The target was an Actinomycetes protein annotated as a ribulose-5-phosphate 4-epimerase-related epimerase and aldolase.

Target sequence: MPMSAPSLRDQVADVARRLAAEGLLIGTAGNVSVRVDDHLAITGTGVVLADCSAYDVTVVSLSGDVVDGSVAPSSELDLHCRVYERTDAQAIVHTHAPFGTAVACVSGLTSLPVLHYQQLGLGGAIPIAPYATFGSPELADIVADALVDTQVALMANHGSVARGSSLADAVENALLLEWLATLFHRTCSMGRPRELTADEQQSTVAQAVRLDYGTPQEKRT

Starting minibinder sequence: MRAMNFKAFLETLKAVVKAEREGDRAELERLQNDPDFALLQDFAGDRLGLSPEALWKFIRRIAR

In silico complex, binder last:
Amino acid sequence: MPMSAPSLRDQVADVARRLAAEGLLIGTAGNVSVRVDDHLAITGTGVVLADCSAYDVTVVSLSGDVVDGSVAPSSELDLHCRVYERTDAQAIVHTHAPFGTAVACVSGLTSLPVLHYQQLGLGGAIPIAPYATFGSPELADIVADALVDTQVALMANHGSVARGSSLADAVENALLLEWLATLFHRTCSMGRPRELTADEQQSTVAQAVRLDYGTPQEKRT
Amino acid sequence: MRAMNFKAFLETLKAVVKAEREGDRAELERLQNDPDFALLQDFAGDRLGLSPEALWKFIRRIAR
């Protein structure tokens, strides 16, 4: 048979298993989706994501109607739909990653400050959305608002959400978020975290523009 | 939808820097009148602490 690209369900399942292997998911917690047009493929409710297969992924319309699949969609489907409605996201990863979730449990903390220049690619300071019950419309609304300006958000006493222009992009954003949360934890254990100043962030942006604006690569001969 | 994420901010900023570097006054005027420019100014102020005047100094510095 001719080689063919993995289905969207295969791609979602692969990402779910990868996130579990990276330590970002436990058991049936967490969910992954990708958008195509007015539909999305999302992990099913009650699925052990370390063992996720294409059969465990359900296709739904953005209005929430099941189009295909044998497992009910994630109980957090509304959160995914709301993010797709309010942002240009094409993929969403929700995790209960240990360090991001721990940061989200810190009393009085409303954001993860800019500790590293790579954080600018996520939108700078990372919001910690206020607590709301899982699967509720209130949580979906709060998270979607937090993700308007950023690629990631933490969810108080719950976990995190990362969005991306593709499944790969969303996964990389989720991994960077967990790394930044780990950095914050380690820094706080050593002393008071130092945030990048506005001038330092400006210098980083200027360099990013210079390098990307630079001359097209001359082809080797 | 009025928000500008970092990717859109960077793309808009690159376009303005390019037009400034090339001395393309018509393109600079077009870009400044685009609604995305107001979003660029808001993002630069909120995230980078750049007033509108400071943003132009910043753009010119990059364009050199």

Every structure here was predicted, and every binding outcome was inferred from those predictions rather than measured.

Round 1 applied F6Q/E22R to the starting binder, the first incumbent. F6, in helix 1, lay against target L120, G121 and V205, whereas E22, in the same helix, had no consistent target contact. The pair underperformed in silico and was dropped. The variant could not be placed reliably on the target. Loss of the aromatic ring was a plausible cause, but this round did not separate the two changes.

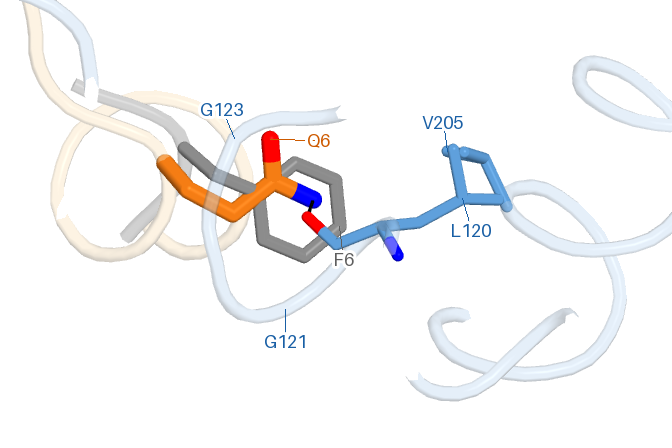
Binder change F6Q near target L120, G121, G123 and V205, with the old side chain gray, the new one orange and target residues blue. In every panel, a dashed line is a polar contact in that particular model; only those that persist from model to model count as bonds in the text.

Round 2 tested A3K in the binder's N-terminal loop, where alanine rested on target V148. The variant was about level with the incumbent by the score and was not retained. K3 kept the V148 contact and formed a salt bridge with target D149. Elsewhere, binder K14 reached target Y213, while binder L48 stopped packing against target Q202. The new ion pair may have been too exposed to water to contribute much.

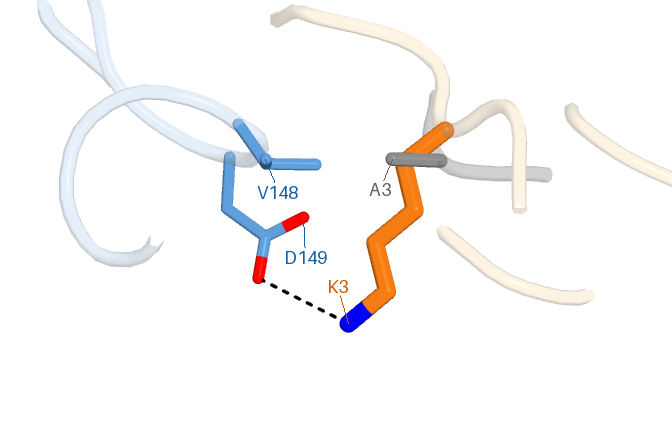
Binder change A3K beside target V148 and D149.

In round 3, R21P replaced a helix 1 arginine that had no persistent partner on the target. The change was predicted to be severely damaging and was discarded. No dependable binding arrangement emerged. Proline lacks the amide hydrogen needed for helical hydrogen bonding, so it probably distorted a helix that supplied much of the interface.

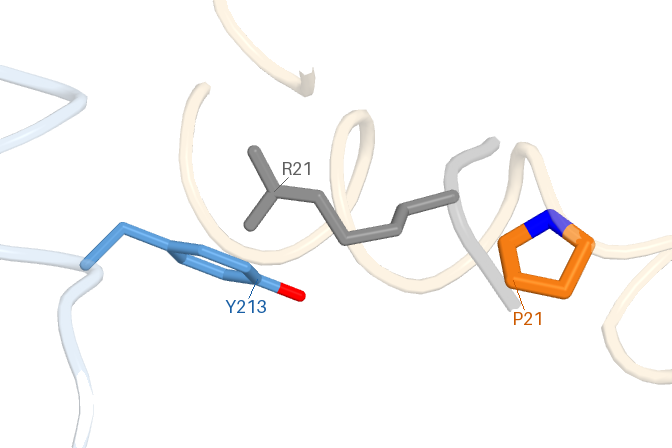
The R21P variant laid onto the earlier design's pose, with target Y213.

Round 4 introduced D46R in helix 3, where the aspartate made no regular contact with the target. This variant outperformed the incumbent in silico and replaced it. R46 formed a salt bridge with target D149, although binder L48 lost its packing against target Q202. Reversing the charge likely suited this acidic site, and the longer side chain could reach it.

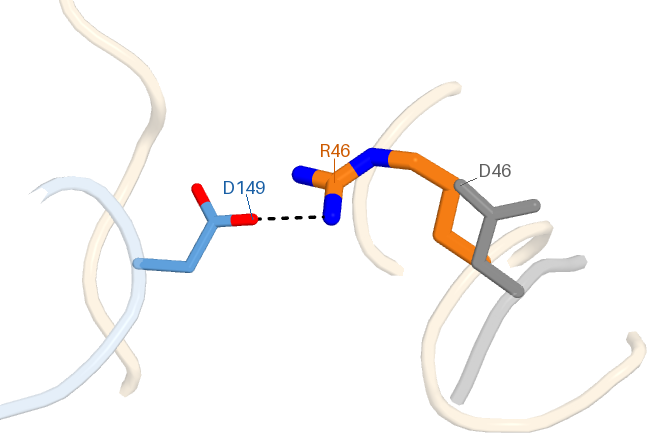
Binder change D46R and target D149.

Round 5 combined A3K/R61D. In the incumbent, loop residue A3 only grazed target V148 and D149, and R61 in helix 4 sat near the similarly charged target R210. The combination was superior by the score, and both changes were carried forward. K3 packed against V148 and D149, while D61 made marginal contact with R210. Relief of charge repulsion was a reasonable explanation, given that A3K had been neutral earlier. That test preceded D46R, however, so neither change could take sole credit.

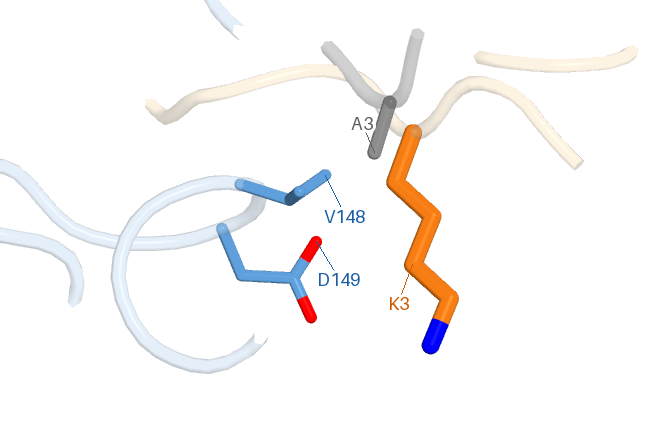
Binder change A3K with target V148 and D149.

Round 6 made the change V17A, shortening a helix 1 side chain that leaned on target V209. The result was inferior by the score, so valine stayed. A17 scarcely reached V209, and a hydrogen bond appeared between binder R47 and the backbone of target A125. The smaller side chain presumably left the hydrophobic V209 less well covered.

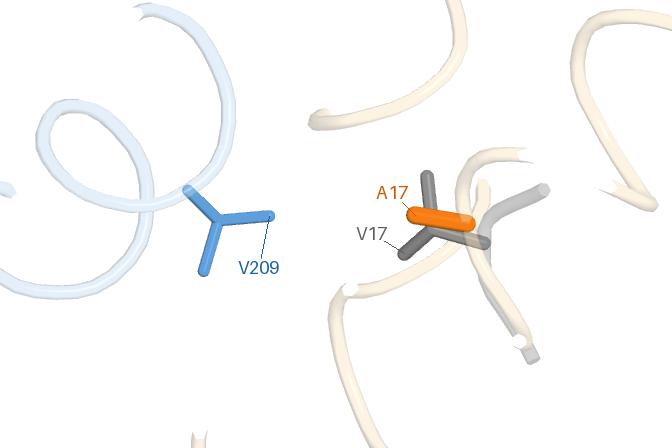
Binder change V17A opposite target V209.

Round 7 examined R47K in helix 3, where arginine was hydrogen-bonded to the backbone of target G123. Predicted to be advantageous, the change entered the incumbent. K47 preserved that bond and added a salt bridge with target D149. Lysine's compact charged tip may have fitted between these target loops more readily than arginine's broad guanidinium group.

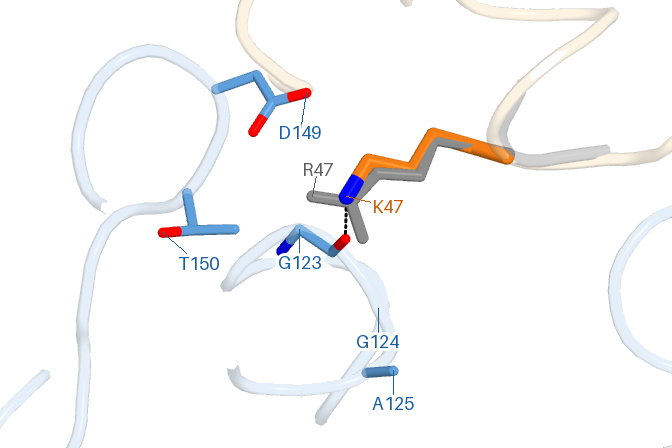
Binder change R47K among target G123, G124, A125, D149 and T150.

Round 8 tested L48K at the next helix 3 position. The leucine packed against target Q201 and V205, and its backbone formed a hydrogen bond with target Q202. The variant underperformed by a wide margin in silico and was set aside. Its position on the target was too uncertain for contacts to be assigned. A likely reason was the cost of burying a charge where leucine had covered nonpolar surface.

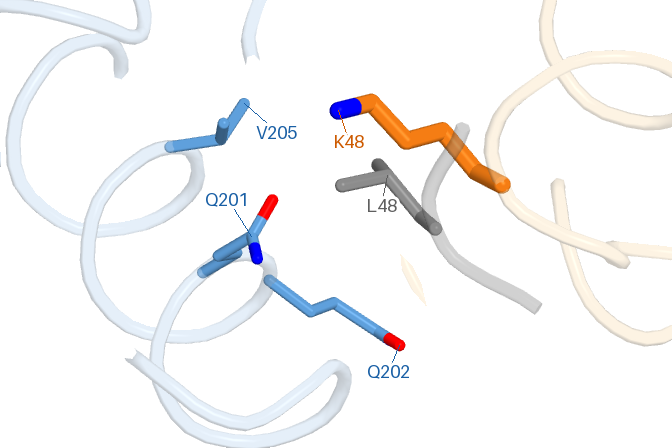
Binder change L48K near target Q201, Q202 and V205.

In round 9, F43Y added a hydroxyl to a helix 3 ring that had no sustained target contact. The variant was superior by the score and became the incumbent. Y43 brushed target L120 and G123. In addition, binder L10 settled against target A208, and binder K47 gained packing with G123 and a hydrogen bond to the backbone of target D149. Because the tyrosine's own contacts were so light, the benefit may have come from a small adjustment in how the binder sat.

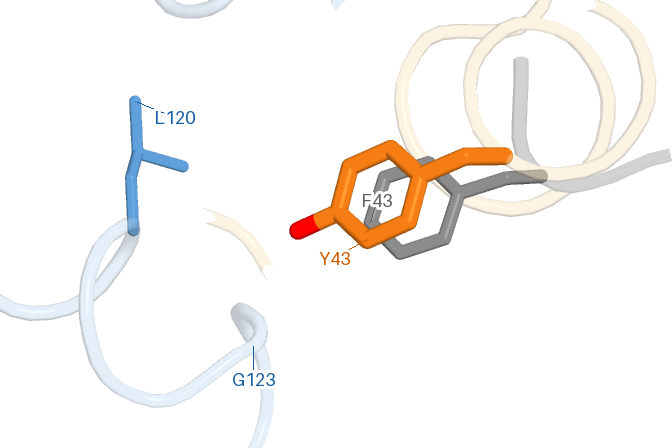
Binder change F43Y beside target L120 and G123.

Round 10 paired N5T/K47R. Loop residue N5 lightly touched target Q151, while K47 packed against target G123, bonded to the backbones of G123 and target D149, and formed a salt bridge with D149. Together the changes were predicted to be damaging, and neither was kept. T5 made faint contact with target Q151 and R163. R47 retained the G123 hydrogen bond and the salt bridge but lost lysine's other contacts. Elsewhere, binder K14 bonded to the backbone of target Y213, binder K18 lost its packing on Y213, and binder L48 regained packing with target Q202. A poorer fit at binder position 47 was plausible, though this pairing could not establish it.

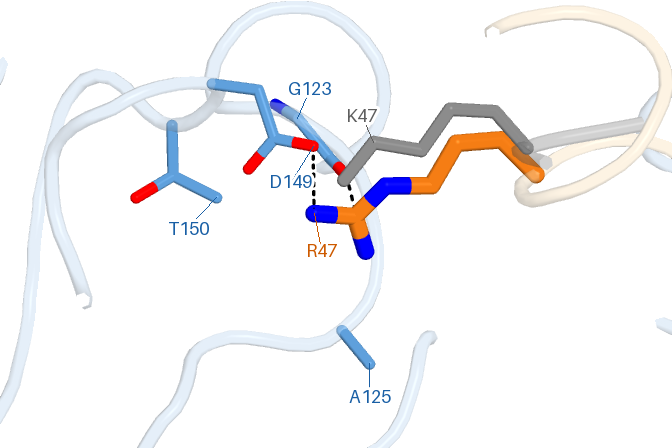
Binder change K47R with target G123, A125, D149 and T150.

Round 11 tried K47N, exchanging the lysine that linked target G123 and D149 for a shorter, neutral residue. By the score it was far inferior, and the incumbent stood. N47 only skimmed target G123 and Q201, without the hydrogen bonds or salt bridge. Binder K3 formed a salt bridge with D149, but binder F6 lost its packing against target V205. Asparagine apparently lacked both the reach and the charge to join the target loops.

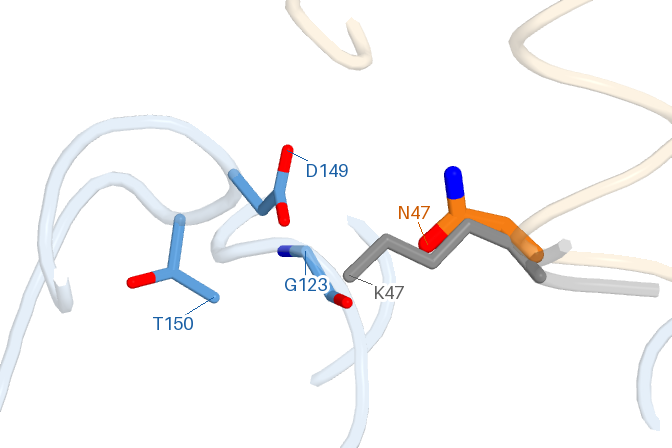
Binder change K47N near target G123, D149 and T150.

Round 12 applied D61E in helix 4, where aspartate was at the edge of contact with target R210. The change was predicted to be tolerated, with no clear gain, and was not adopted. E61 touched R210 just as lightly. The equivalence of the two acids suggested that avoiding a positive charge mattered more here than forming a precise ion pair.

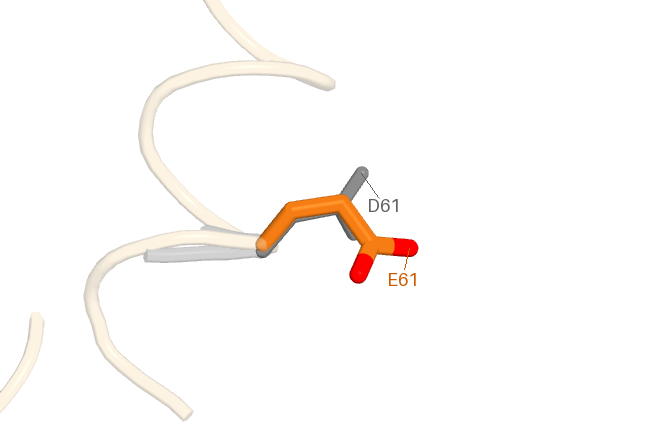
Binder change D61E, with no target residue near enough to be drawn.

In round 13, F6S replaced the helix 1 ring that covered target L120, G121 and V205. The variant underperformed in silico and was dropped. S6 hydrogen-bonded to the G121 backbone, and binder N5 bonded to target D88 and packed against target D149. However, binder F9, L10 and K47 lost their packing with target V205, A208 and G123, respectively. The new polar contacts seemed unable to replace a ring that both covered hydrophobic surface and helped seat its neighbors.

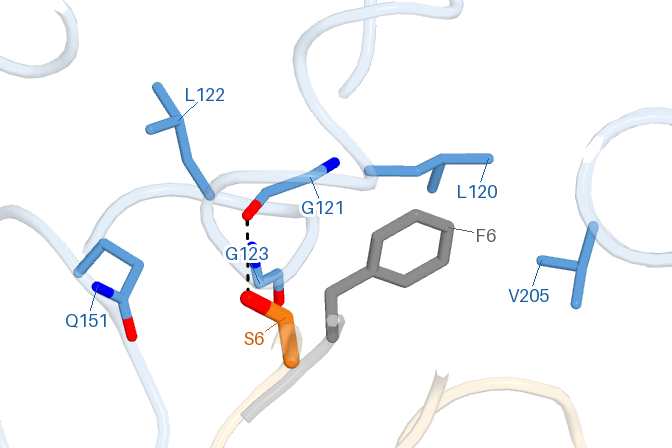
Binder change F6S among target L120, G121, L122, G123, Q151 and V205.

Round 14 tested K47R alone, again replacing the lysine that engaged target G123 and D149. Arginine was inferior by the score, so lysine remained. R47 kept only the hydrogen bond to the G123 backbone. This agreed with round 7 and indicated that K47R could account for the outcome of round 10. Because arginine had kept the salt bridge in that round, the preference probably reflected lysine's overall fit as well as charge pairing.

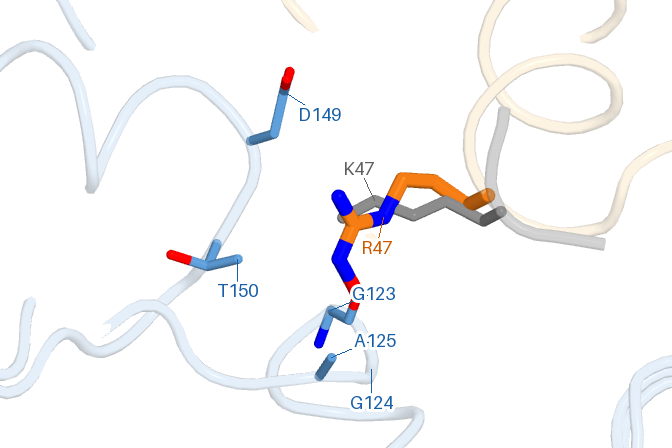
Binder change K47R beside target G123, G124, A125, D149 and T150.

Round 15 examined F6Q by itself, at the phenylalanine lying on target L120, G121 and V205. It was predicted to be strongly damaging and was rejected. Q6 packed against target G121 and G123 but no longer against L120 or V205, and binder L10 lost its packing with target A208. Binder N5 gained a hydrogen bond to target D88, and binder K47 gained packing with target D149. As with serine, loss of hydrophobic contact was the likely cause, although the contacts did not explain why glutamine cost more.

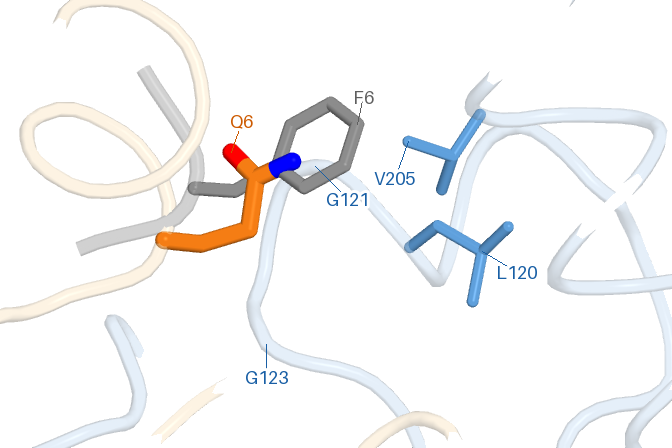
Binder change F6Q with target L120, G121, G123 and V205.

Round 16 introduced K3R in the N-terminal loop, where lysine rested against target V148. The two versions performed about equally in silico, and K3 was kept. R3 maintained the V148 contact and formed a salt bridge with target D149. That aspartate was already paired with binder R46 and K47, which may have left little to gain from another positive partner.

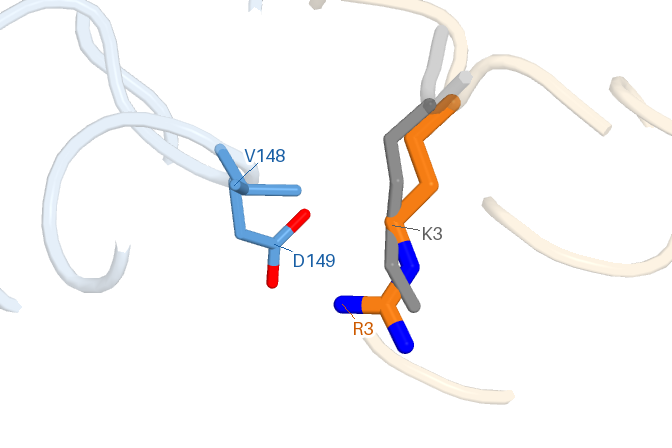
Binder change K3R next to target V148 and D149.

Round 17 combined N5T/E22N, altering a loop residue that grazed target Q151 and a helix 1 residue with no lasting target contact. The pair was predicted to be tolerated but offered no advantage, leaving the incumbent unchanged. T5 lightly touched target D88, Q151 and R163, and N22 likewise found no steady partner in place of E22. Binder R2 packed against target T87 and bonded to its backbone. These contacts were probably too peripheral to matter.

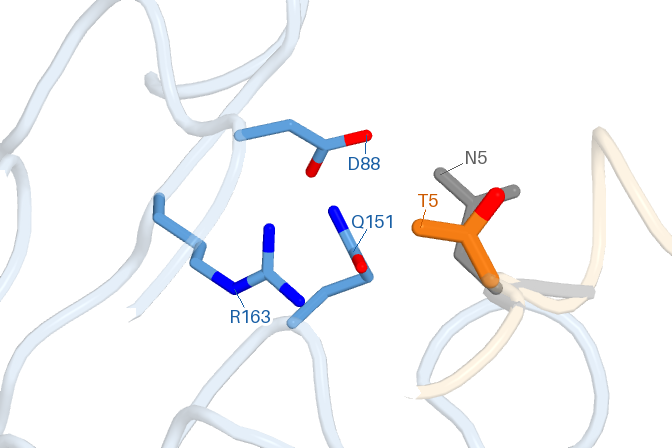
Binder change N5T near target D88, Q151 and R163.

The best design overall was the incumbent established in round 9. It carried A3K/F43Y/D46R/R47K/R61D, far outperformed the starting binder in silico, and had a confidently predicted interface.

Final minibinder sequence: MRKMNFKAFLETLKAVVKAEREGDRAELERLQNDPDFALLQDYAGRKLGLSPEALWKFIRDIAR

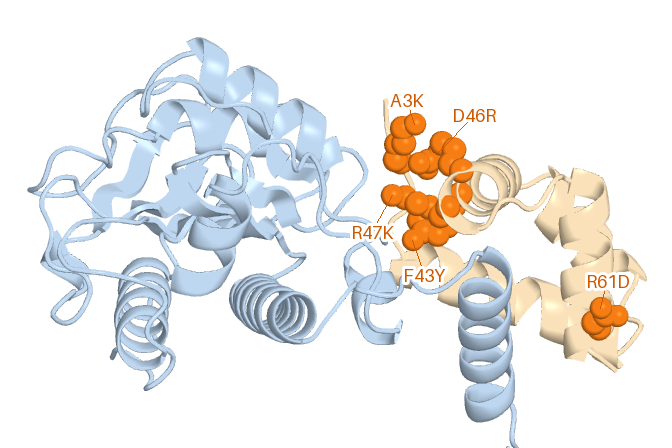
The whole final complex, with the target pale blue, the binder pale orange and the side chains that differ from the start shown as orange spheres.

Taken together, the predictions favored a hydrophobic binder face against target L120 and the target helix bearing V205, A206, A208 and V209. On the binder, this meant a large nonpolar ring at position 6, leucine over a charged residue at 48, and valine over alanine at 17. Binder F9, L10, L13, F58 and I62 completed the modelled face, and binder K14, K18 and R21 lay against target Y213, although the value of those contacts was not tested individually.

Beside this face, the predictions favored positive side chains reaching from binder helix 3 to target D149: arginine at 46 and specifically lysine at 47, which also engaged the backbone of target G123. Tyrosine was preferred to phenylalanine at binder position 43, and either acidic residue suited position 61, near target R210. Binder positions 3, 5 and 22 appeared permissive. The changes to avoid, by these predictions, were polar or charged replacements for F6 and L48, a smaller residue at V17, arginine or asparagine in place of K47, and proline within helix 1.